The target is a universal stress protein, one of a widespread family associated with the response to cellular stress. Its site combines an exposed β-strand edge with a largely hydrophobic patch between the sheet and a helix. All structures and binding effects here are computed, not measured.

Target sequence: MGKIKKILFCTDFSNNSNWAFSYAVDLAKIYRAFLYIIHVISKGEYLDHISIYIPPDVYKKIEEENERYINESFKENCLPQLGDYKDYEFIIKQGTPFVEIIKFAKEKKVDIIMMGTHGKTALTHVLFGSTAENVVRKAPCPVLTIRHPSKQIDI

Starting 85-residue minibinder: MSFDDDNYLELRLKSKSPDGDEELEVTLSGPVTDPEQVEIMRELAFFALRLYLRYSGDDPDAREIVAEILKEVGDFLEKLKKRLQ

Predicted structure:
Amino acid sequence: MGKIKKILFCTDFSNNSNWAFSYAVDLAKIYRAFLYIIHVISKGEYLDHISIYIPPDVYKKIEEENERYINESFKENCLPQLGDYKDYEFIIKQGTPFVEIIKFAKEKKVDIIMMGTHGKTALTHVLFGSTAENVVRKAPCPVLTIRHPSKQIDI
Amino acid sequence: MSFDDDNYLELRLKSKSPDGDEELEVTLSGPVTDPEQVEIMRELAFFALRLYLRYSGDDPDAREIVAEILKEVGDFLEKLKKRLQ
Repeated sequence: MGKIKKILFCTDFSNNSNWAFSYAVDLAKIYRAFLYIIHVISKGEYLDHISIYIPPDVYKKIEEENERYINESFKENCLPQLGDYKDYEFIIKQGTPFVEIIKFAKEKKVDIIMMGTHGKTALTHVLFGSTAENVVRKAPCPVLTIRHPSKQIDI
Repeated sequence: MSFDDDNYLELRLKSKSPDGDEELEVTLSGPVTDPEQVEIMRELAFFALRLYLRYSGDDPDAREIVAEILKEVGDFLEKLKKRLQ
């Protein structure tokens, strides 16, 4: 009967991701599946490049503000779409995005990875970037990507 | 739509607008390495095609396209399931 029990949705809180999220919720409701919602902070490269000397207390404040922003983004963009659906978990990871996504997918044995694509412009074809390309190539399970049909570029 | 023989399915669905500018694109792709993954992929193909139909509205051409793709995907997945057993 229902074969899909665990869904992993990857978000960067872009308009495409937020639009695509509704379909991950739809799939979860159809199968009564558990919905993991993951956001990966790509911090390592930036910190290595500029972290010559940052006091620990300044570092902590930067991390707290970033976490607040991420949680606010989840509340604004994902939580309303979930409605009364309760079988979900929001996950924040730090590292290389595709690495953390694949690692999590293997650890939880998810049945599918879902992603919205990044639409930089209506005329460009760079919709996945290296993260999506690597997730598709390396995933231990099917990957479903959804591109929003919009002419408008939102950033 | 494309099928690769090395235990990999890729299904790309693009809805064409009348003015040709706007496209819904749904891509389902992944390895199919055991019979249980065949059934998961079948369920996901149905989901992706239903999404395509919903976006395409009442276009009768869209329904015909979906029927053809369902048949081709079904045939491919059955062939692959036999190979994996």

The binder's second strand pairs with the target's edge, residues 25, 27 and 29 making backbone hydrogen bonds to target Arg147, Thr145 and Val143. Its first helix covers the patch alongside.

The first mutant, Asp21Asn + Glu25Asp + Val26Phe + Leu28Asn, is predicted to be very damaging. Binder Val26 and Leu28 both rest on target Leu144, and Asp21 forms a salt bridge with target Lys151. The mutant cannot be placed reliably, but phenylalanine may crowd the strand pairing while asparagine at 28 removes hydrophobic cover.

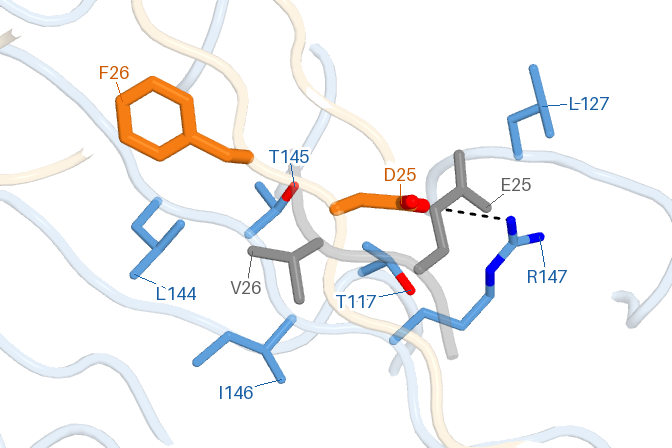
Glu25Asp and Val26Phe near target Leu144, Thr145 and Arg147, with old side chains gray, new ones orange and target residues blue. Each close-up shows one of several predicted models, with close polar atoms joined by dashes; a bond that most other predictions lack is treated as absent in the text.

With Arg50Gln + Leu51Gly + Arg54Val, computed binding goes down sharply and no credible complex forms. Binder Leu51 lies against target Tyr23 and Ile146, and Arg54 pairs with target Asp26. Glycine gives up that packing and tends to weaken helices, which could explain much of the loss.

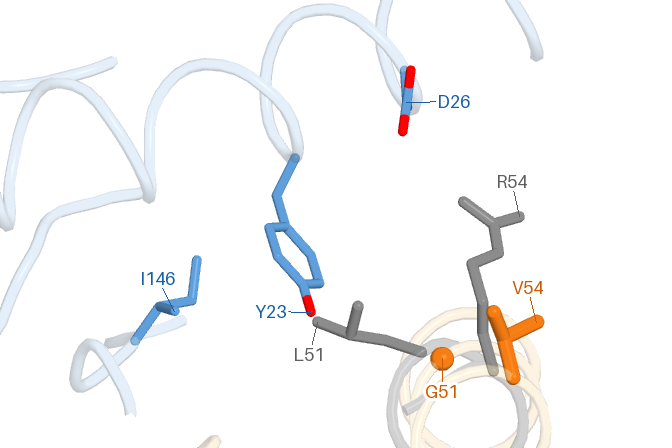
Leu51Gly and Arg54Val beside target Tyr23, Asp26 and Ile146.

Leu24His + Leu44Glu + Leu51Gln is also predicted to be highly damaging, leaving the orientation uncertain. These leucines cover target Trp19, the Ile4/Ile112/Pro142 pocket and Tyr23, respectively. All three replacements are more polar, and burying glutamate in that pocket would probably be especially costly.

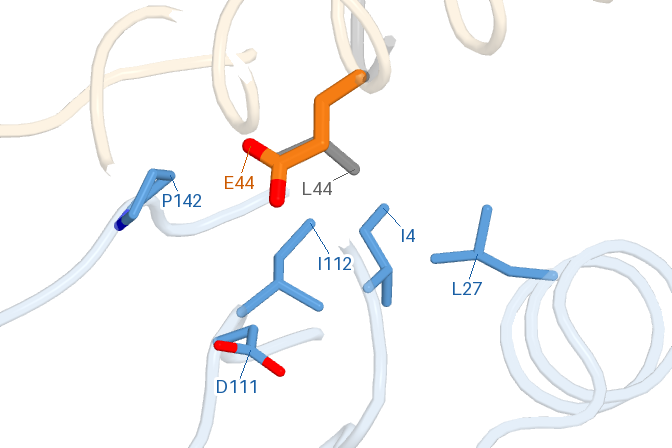
Leu44Glu among target Ile4, Asp111, Ile112 and Pro142.

Computed binding falls steeply for Leu28Lys + Ser29Asp, again without a dependable model. Lysine puts a charge where leucine meets target Leu144. Aspartate, a poor strand former, may also disturb the backbone bond from binder residue 29 to target Val143.

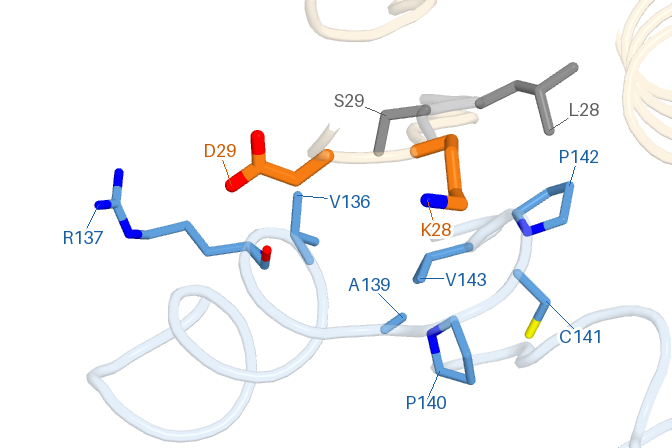
Leu28Lys and Ser29Asp, laid onto the earlier pose, near target Pro142 and Val143.

Leu24Val + Gly30Arg + Leu44Ile is predicted to be severely damaging, with no convincing arrangement of the chains. Binder Gly30 skims target Cys141 and Pro142, where arginine may not fit. The other substitutions stay hydrophobic but change the shapes presented to target Trp19 and the pocket.

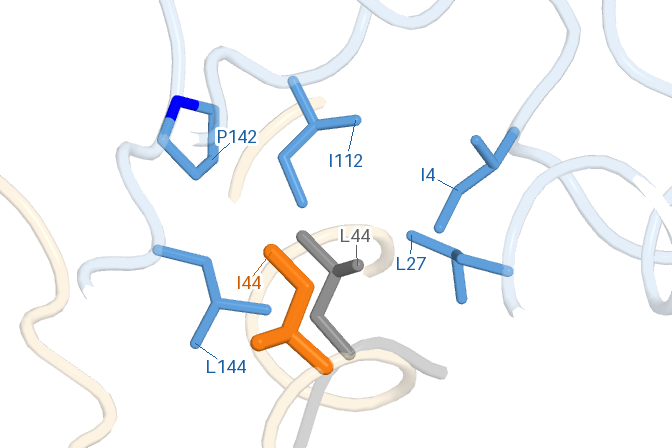
Leu44Ile near target Ile4, Ile112 and Pro142.

Glu22Gln + Val26Ile + Ile40Leu is predicted to be tolerated, bringing no gain, so the starting design stays. Binder Gln22 meets target Pro149 and hydrogen-bonds to the Lys151 backbone, Ile26 only grazes target Leu144, and residue 40 trades target Asp111 for Ile4 and Pro142. The gains and losses may simply cancel.

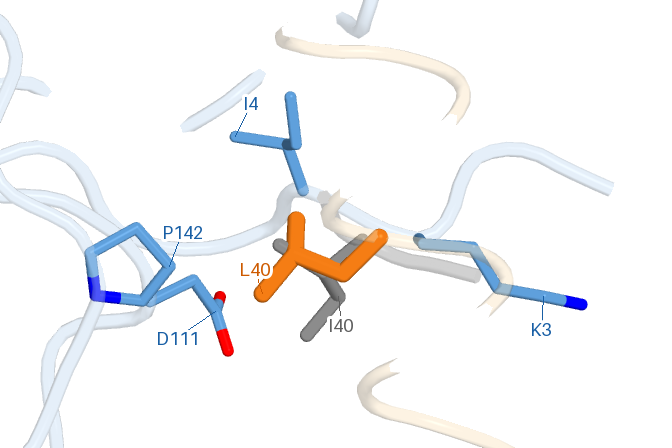
Ile40Leu near target Ile4, Asp111 and Pro142.

For Glu22Arg + Leu28Gln + Leu51Gln, computed binding goes down. The binder shifts, and its residue 23 replaces Glu25 as backbone partner of target Arg147. Binder Arg22 reaches target Trp19 and Pro149, but the glutamines lose the leucines' contacts with target Leu144 and Ile146, which plausibly loosens the strand's seating.

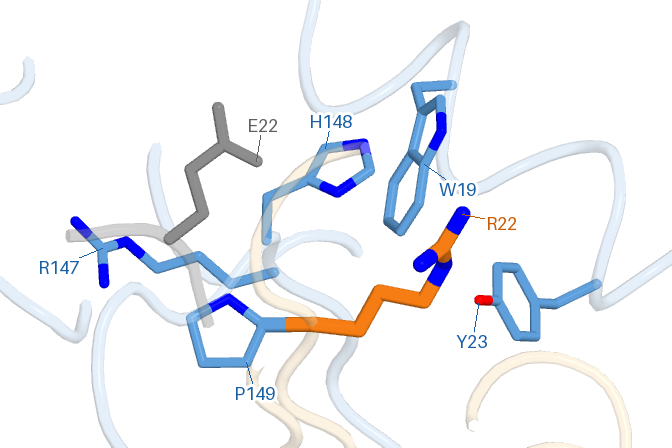
Glu22Arg near target Trp19, Arg147 and Pro149, with the old binder laid onto the new pose.

Glu22Leu + Glu23Arg is predicted to be advantageous and becomes the best design so far. Binder residue 22 leaves target Lys151 to lie against Arg147, whose long aliphatic stem can suit a leucine. Binder Arg23 only brushes target Pro149, while Tyr55 swaps its Pro149 contact for a hydrogen bond to target Tyr23. The shares of the two substitutions cannot be separated.

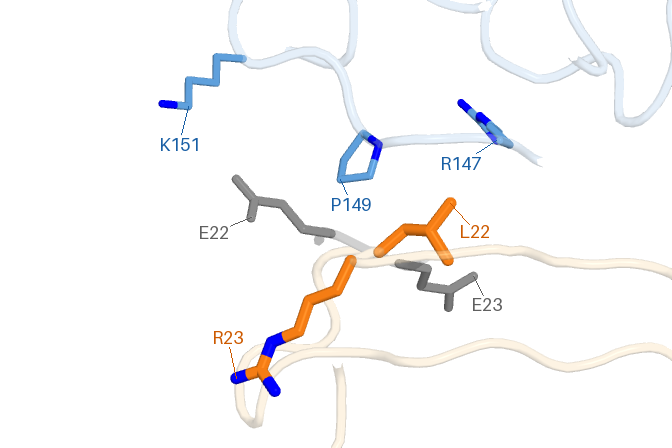
Glu22Leu and Glu23Arg beside target Arg147, Pro149 and Lys151.

On this background, Leu22Ile + Arg23Ala + Thr27Val + Ile40Leu is predicted to be damaging. Binder Val27 keeps its backbone bond and Ala23 gains one to target His148, but residue 22 moves from target Arg147 to Pro149, and residues 39 and 40 lose target Lys3. Ile40Leu appeared in a tolerated mutant, so suspicion falls more on its companions.

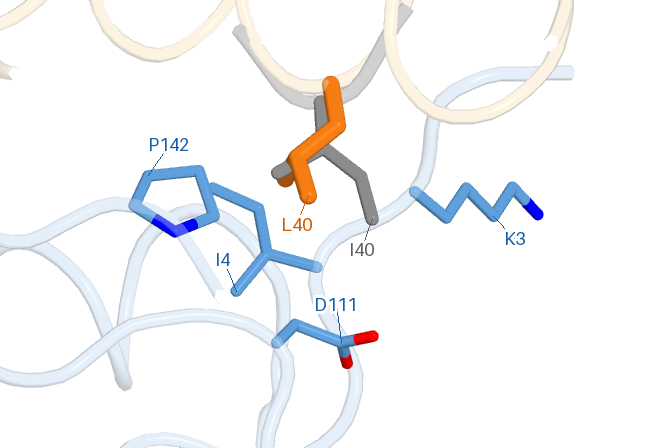
Ile40Leu near target Lys3, Ile4, Asp111 and Pro142.

Leu22Met + Val26Ala + Pro31Ser + Glu43Ile sends computed binding far down, and the complex becomes ill-defined. Isoleucine cannot reproduce binder Glu43's hydrogen bond to target Tyr31, and alanine offers target Leu144 less surface than valine does. Either could contribute.

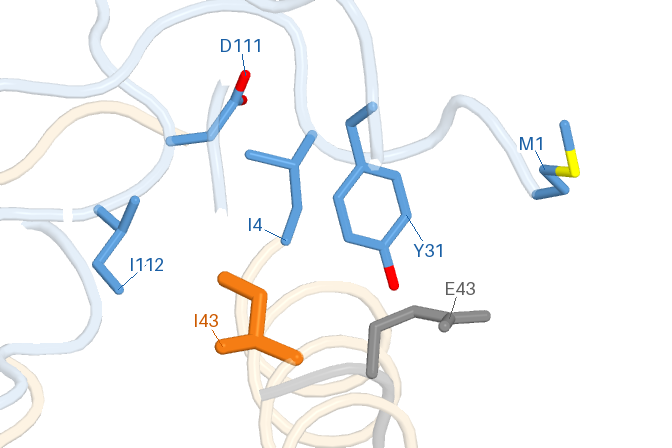
Glu43Ile, laid onto the earlier pose, near target Ile4 and Tyr31.

Gly30Trp + Gln37Tyr + Phe47Met is predicted to be very damaging, with no trustworthy placement. Binder Phe47 spans target Tyr23, Leu27, Ile30 and Leu144, a broad surface that a flexible methionine probably fills less well. The mutant also puts bulk at binder position 30 and replaces Gln37, which hydrogen-bonds to the backbone of target Pro140.

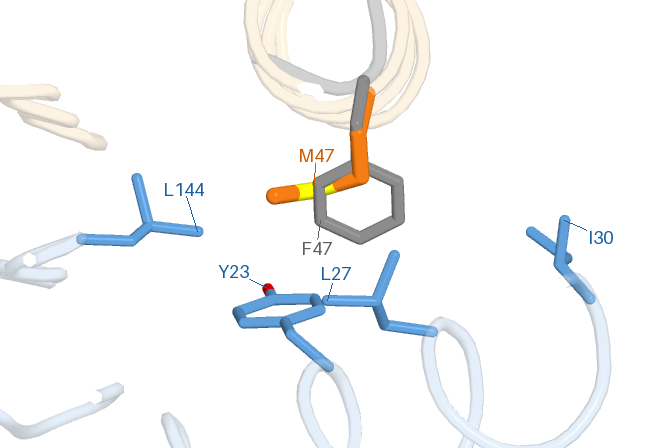
Phe47Met among target Tyr23, Leu27, Ile30 and Leu144.

Computed binding is essentially unchanged by Glu43Asp + Tyr55Val + Ser56Ile, which is not carried forward. Binder Asp43 preserves the hydrogen bond to target Tyr31, Val55 exchanges the bond to target Tyr23 for packing on Trp19, and Ile56 makes no lasting contact. Losses at target Lys3 and Asp111 may offset any benefit.

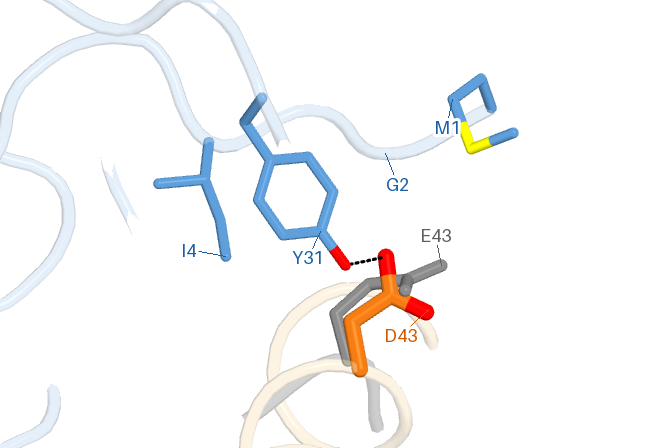
Glu43Asp near target Gly2, Ile4 and Tyr31.

Ser17Lys + Leu24Ile + Leu51Ile + Tyr55Val is predicted to be advantageous, and all four are kept in the best design so far. Binder Leu24 had drifted off target Trp19, and now Ile24 and Val55 both sit against its ring. Ile51 still covers target Tyr23, and Lys17 stays clear of the interface. Since Tyr55Val brought no net gain in the previous mutant, joint packing around the tryptophan is a plausible explanation.

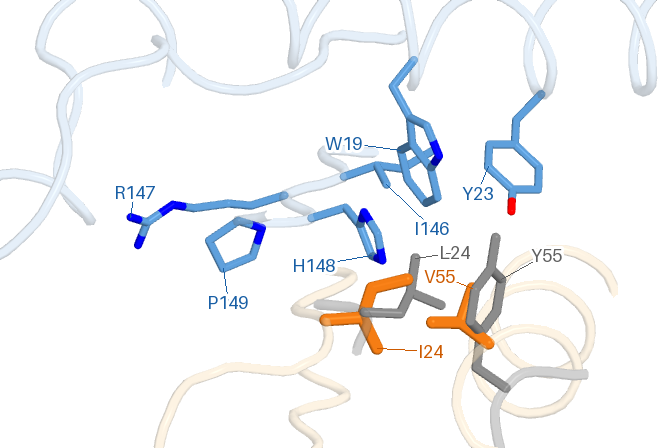
Leu24Ile and Tyr55Val around target Trp19, Tyr23 and Ile146.

Next, Leu28Met + Leu44Ala + Val55Ile makes computed binding go down. Binder Met28 only skims target Leu144, Ala44 hardly reaches the pocket, and Ile55 leaves target Trp19. Three hydrophobic contacts weaken together, and new contacts from binder Val26, Pro31 and Ile40 apparently do not compensate.

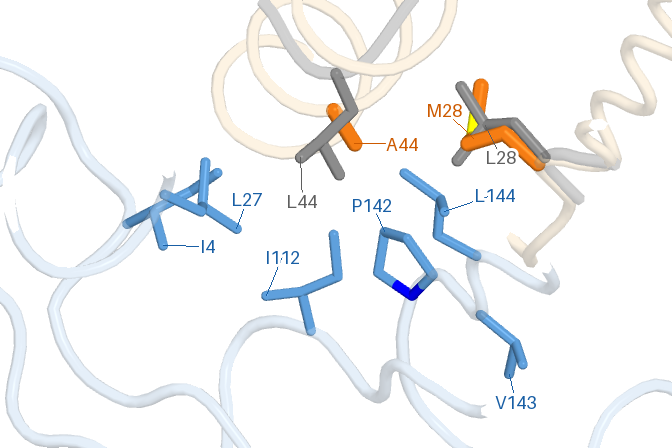
Leu44Ala and Leu28Met near target Ile4, Ile112, Pro142 and Leu144.

Leu22Tyr + Ile24Glu + Ser29Val + Met41Ile is predicted to be strongly damaging. Binder Val29 keeps its backbone bond and adds a contact with target Val136, while Ile41 still meets target Pro142. The likelier trouble is at the strand's other end, where Tyr22 lets go of target Arg147 and Pro149, and Glu24 abandons target Trp19.

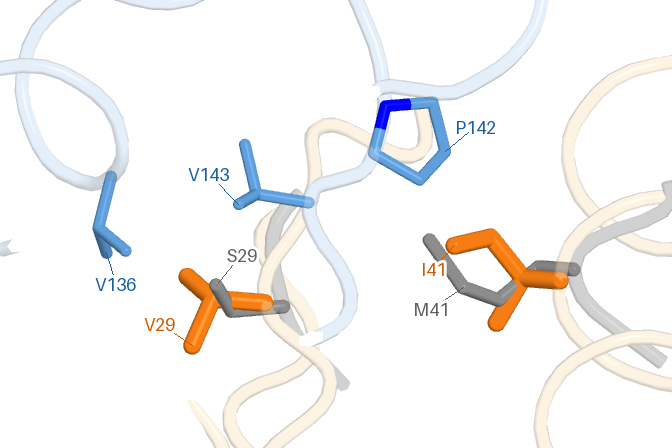
Ser29Val and Met41Ile near target Val136, Pro142 and Val143.

Computed binding drops a long way with Leu22Met + Gly30Pro + Ile51Lys. Binder Lys51 gains a salt bridge to target Asp26, but the binder shifts, Met22 makes only glancing contacts, and Leu44 loses target Ile4 and Pro142. Binder Arg23 also approaches the like-charged target Arg147. Proline may be distorting the end of the paired strand.

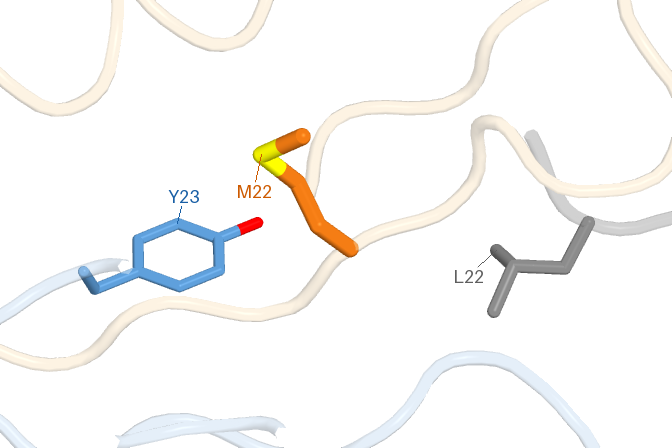
Leu22Met near target Tyr23, with the old binder laid onto the new pose.

Met1Phe + Tyr8Thr + Glu39Arg + Leu44Met is predicted to be very damaging. Binder Arg39 brings positive charge close to target Lys3, and Met44 stays in the pocket but trades target Pro142 for Leu27 and Leu144. Neither Phe1 nor Thr8 holds a target contact. Repulsion may contribute, though these contacts do not fully explain so large a fall.

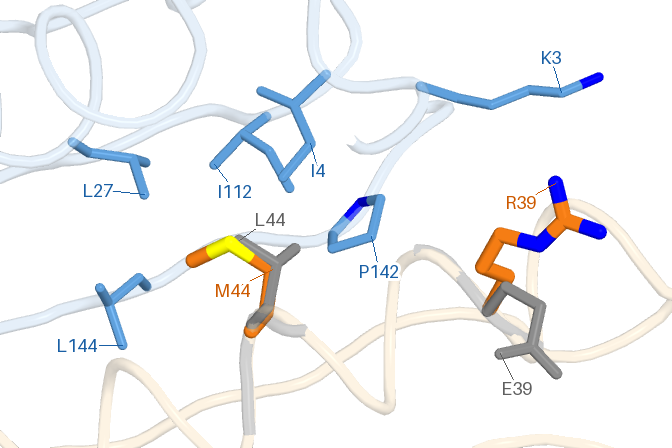
Leu44Met and Glu39Arg near target Lys3, Ile4, Ile112 and Leu144.

With Val26Ile + Glu43Gln + Arg54Asp, computed binding goes up, and all three are kept. Binder Gln43 remains against target Tyr31 but now hydrogen-bonds to the backbone of target Gly2, which Glu39 and Ile40 also reach. Binder Arg54 had already lost its salt bridge, and Asp54 gains a hydrogen bond to target Tyr23. Ile26 touches as lightly as valine did, so the polar substitutions are the likelier contributors.

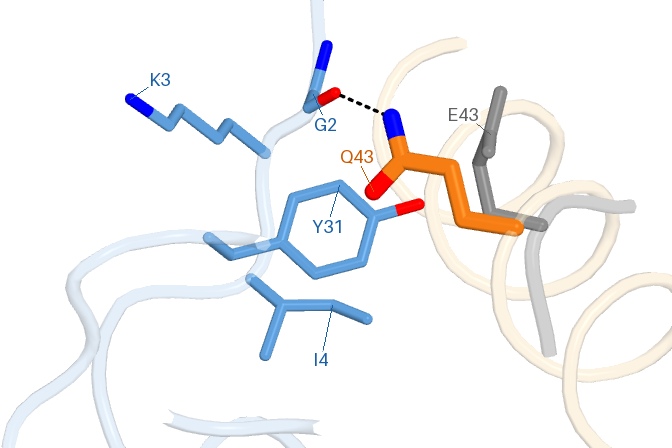
Glu43Gln beside target Gly2, Lys3 and Tyr31.

This last mutant is the best design overall, with a confidently modelled interface and far better predicted binding than the start. It carries Ser17Lys + Glu22Leu + Glu23Arg + Leu24Ile + Val26Ile + Glu43Gln + Leu51Ile + Arg54Asp + Tyr55Val.

Final sequence: MSFDDDNYLELRLKSKKPDGDLRIEITLSGPVTDPEQVEIMRQLAFFALRIYLDVSGDDPDAREIVAEILKEVGDFLEKLKKRLQ

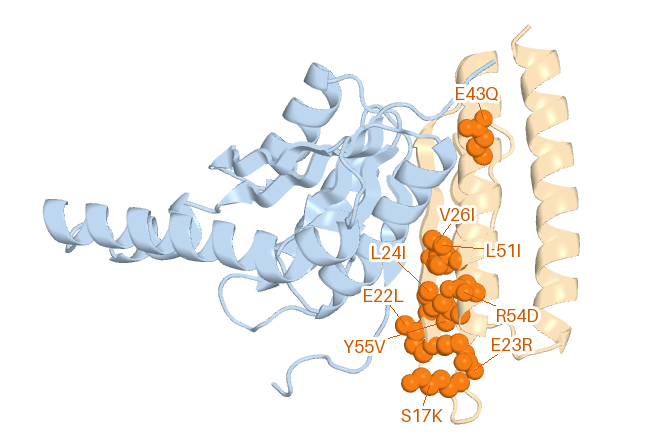
The final complex, with the target pale blue, the binder pale orange and side chains that differ from the start as orange spheres.

The predictions favor a binder that pairs its backbone with target Val143, Thr145 and Arg147 and covers the adjoining patch with well-fitted hydrophobic side chains. That means Leu28 on target Leu144, Leu44 in the Ile4/Ile112/Pro142 pocket, and Phe47 across target Tyr23, Leu27 and Ile30. They also favor Leu22 against target Arg147, Ile24 and Val55 around target Trp19, and leucine or isoleucine at 51 on target Tyr23. Polar groups fit at the rim, where binder Gln43 and Asp54 find hydrogen bonds.

Because substitutions always came in groups, the warnings are inferences. The predictions argue against polar or charged residues at binder positions 24, 28, 44 and 51, against replacing Gly30 with a large residue or proline, and against positive charge facing target Lys3. Hydrophobicity alone seems insufficient, since every mutant that replaced Leu28 or Leu44 fared worse, even with another nonpolar side chain.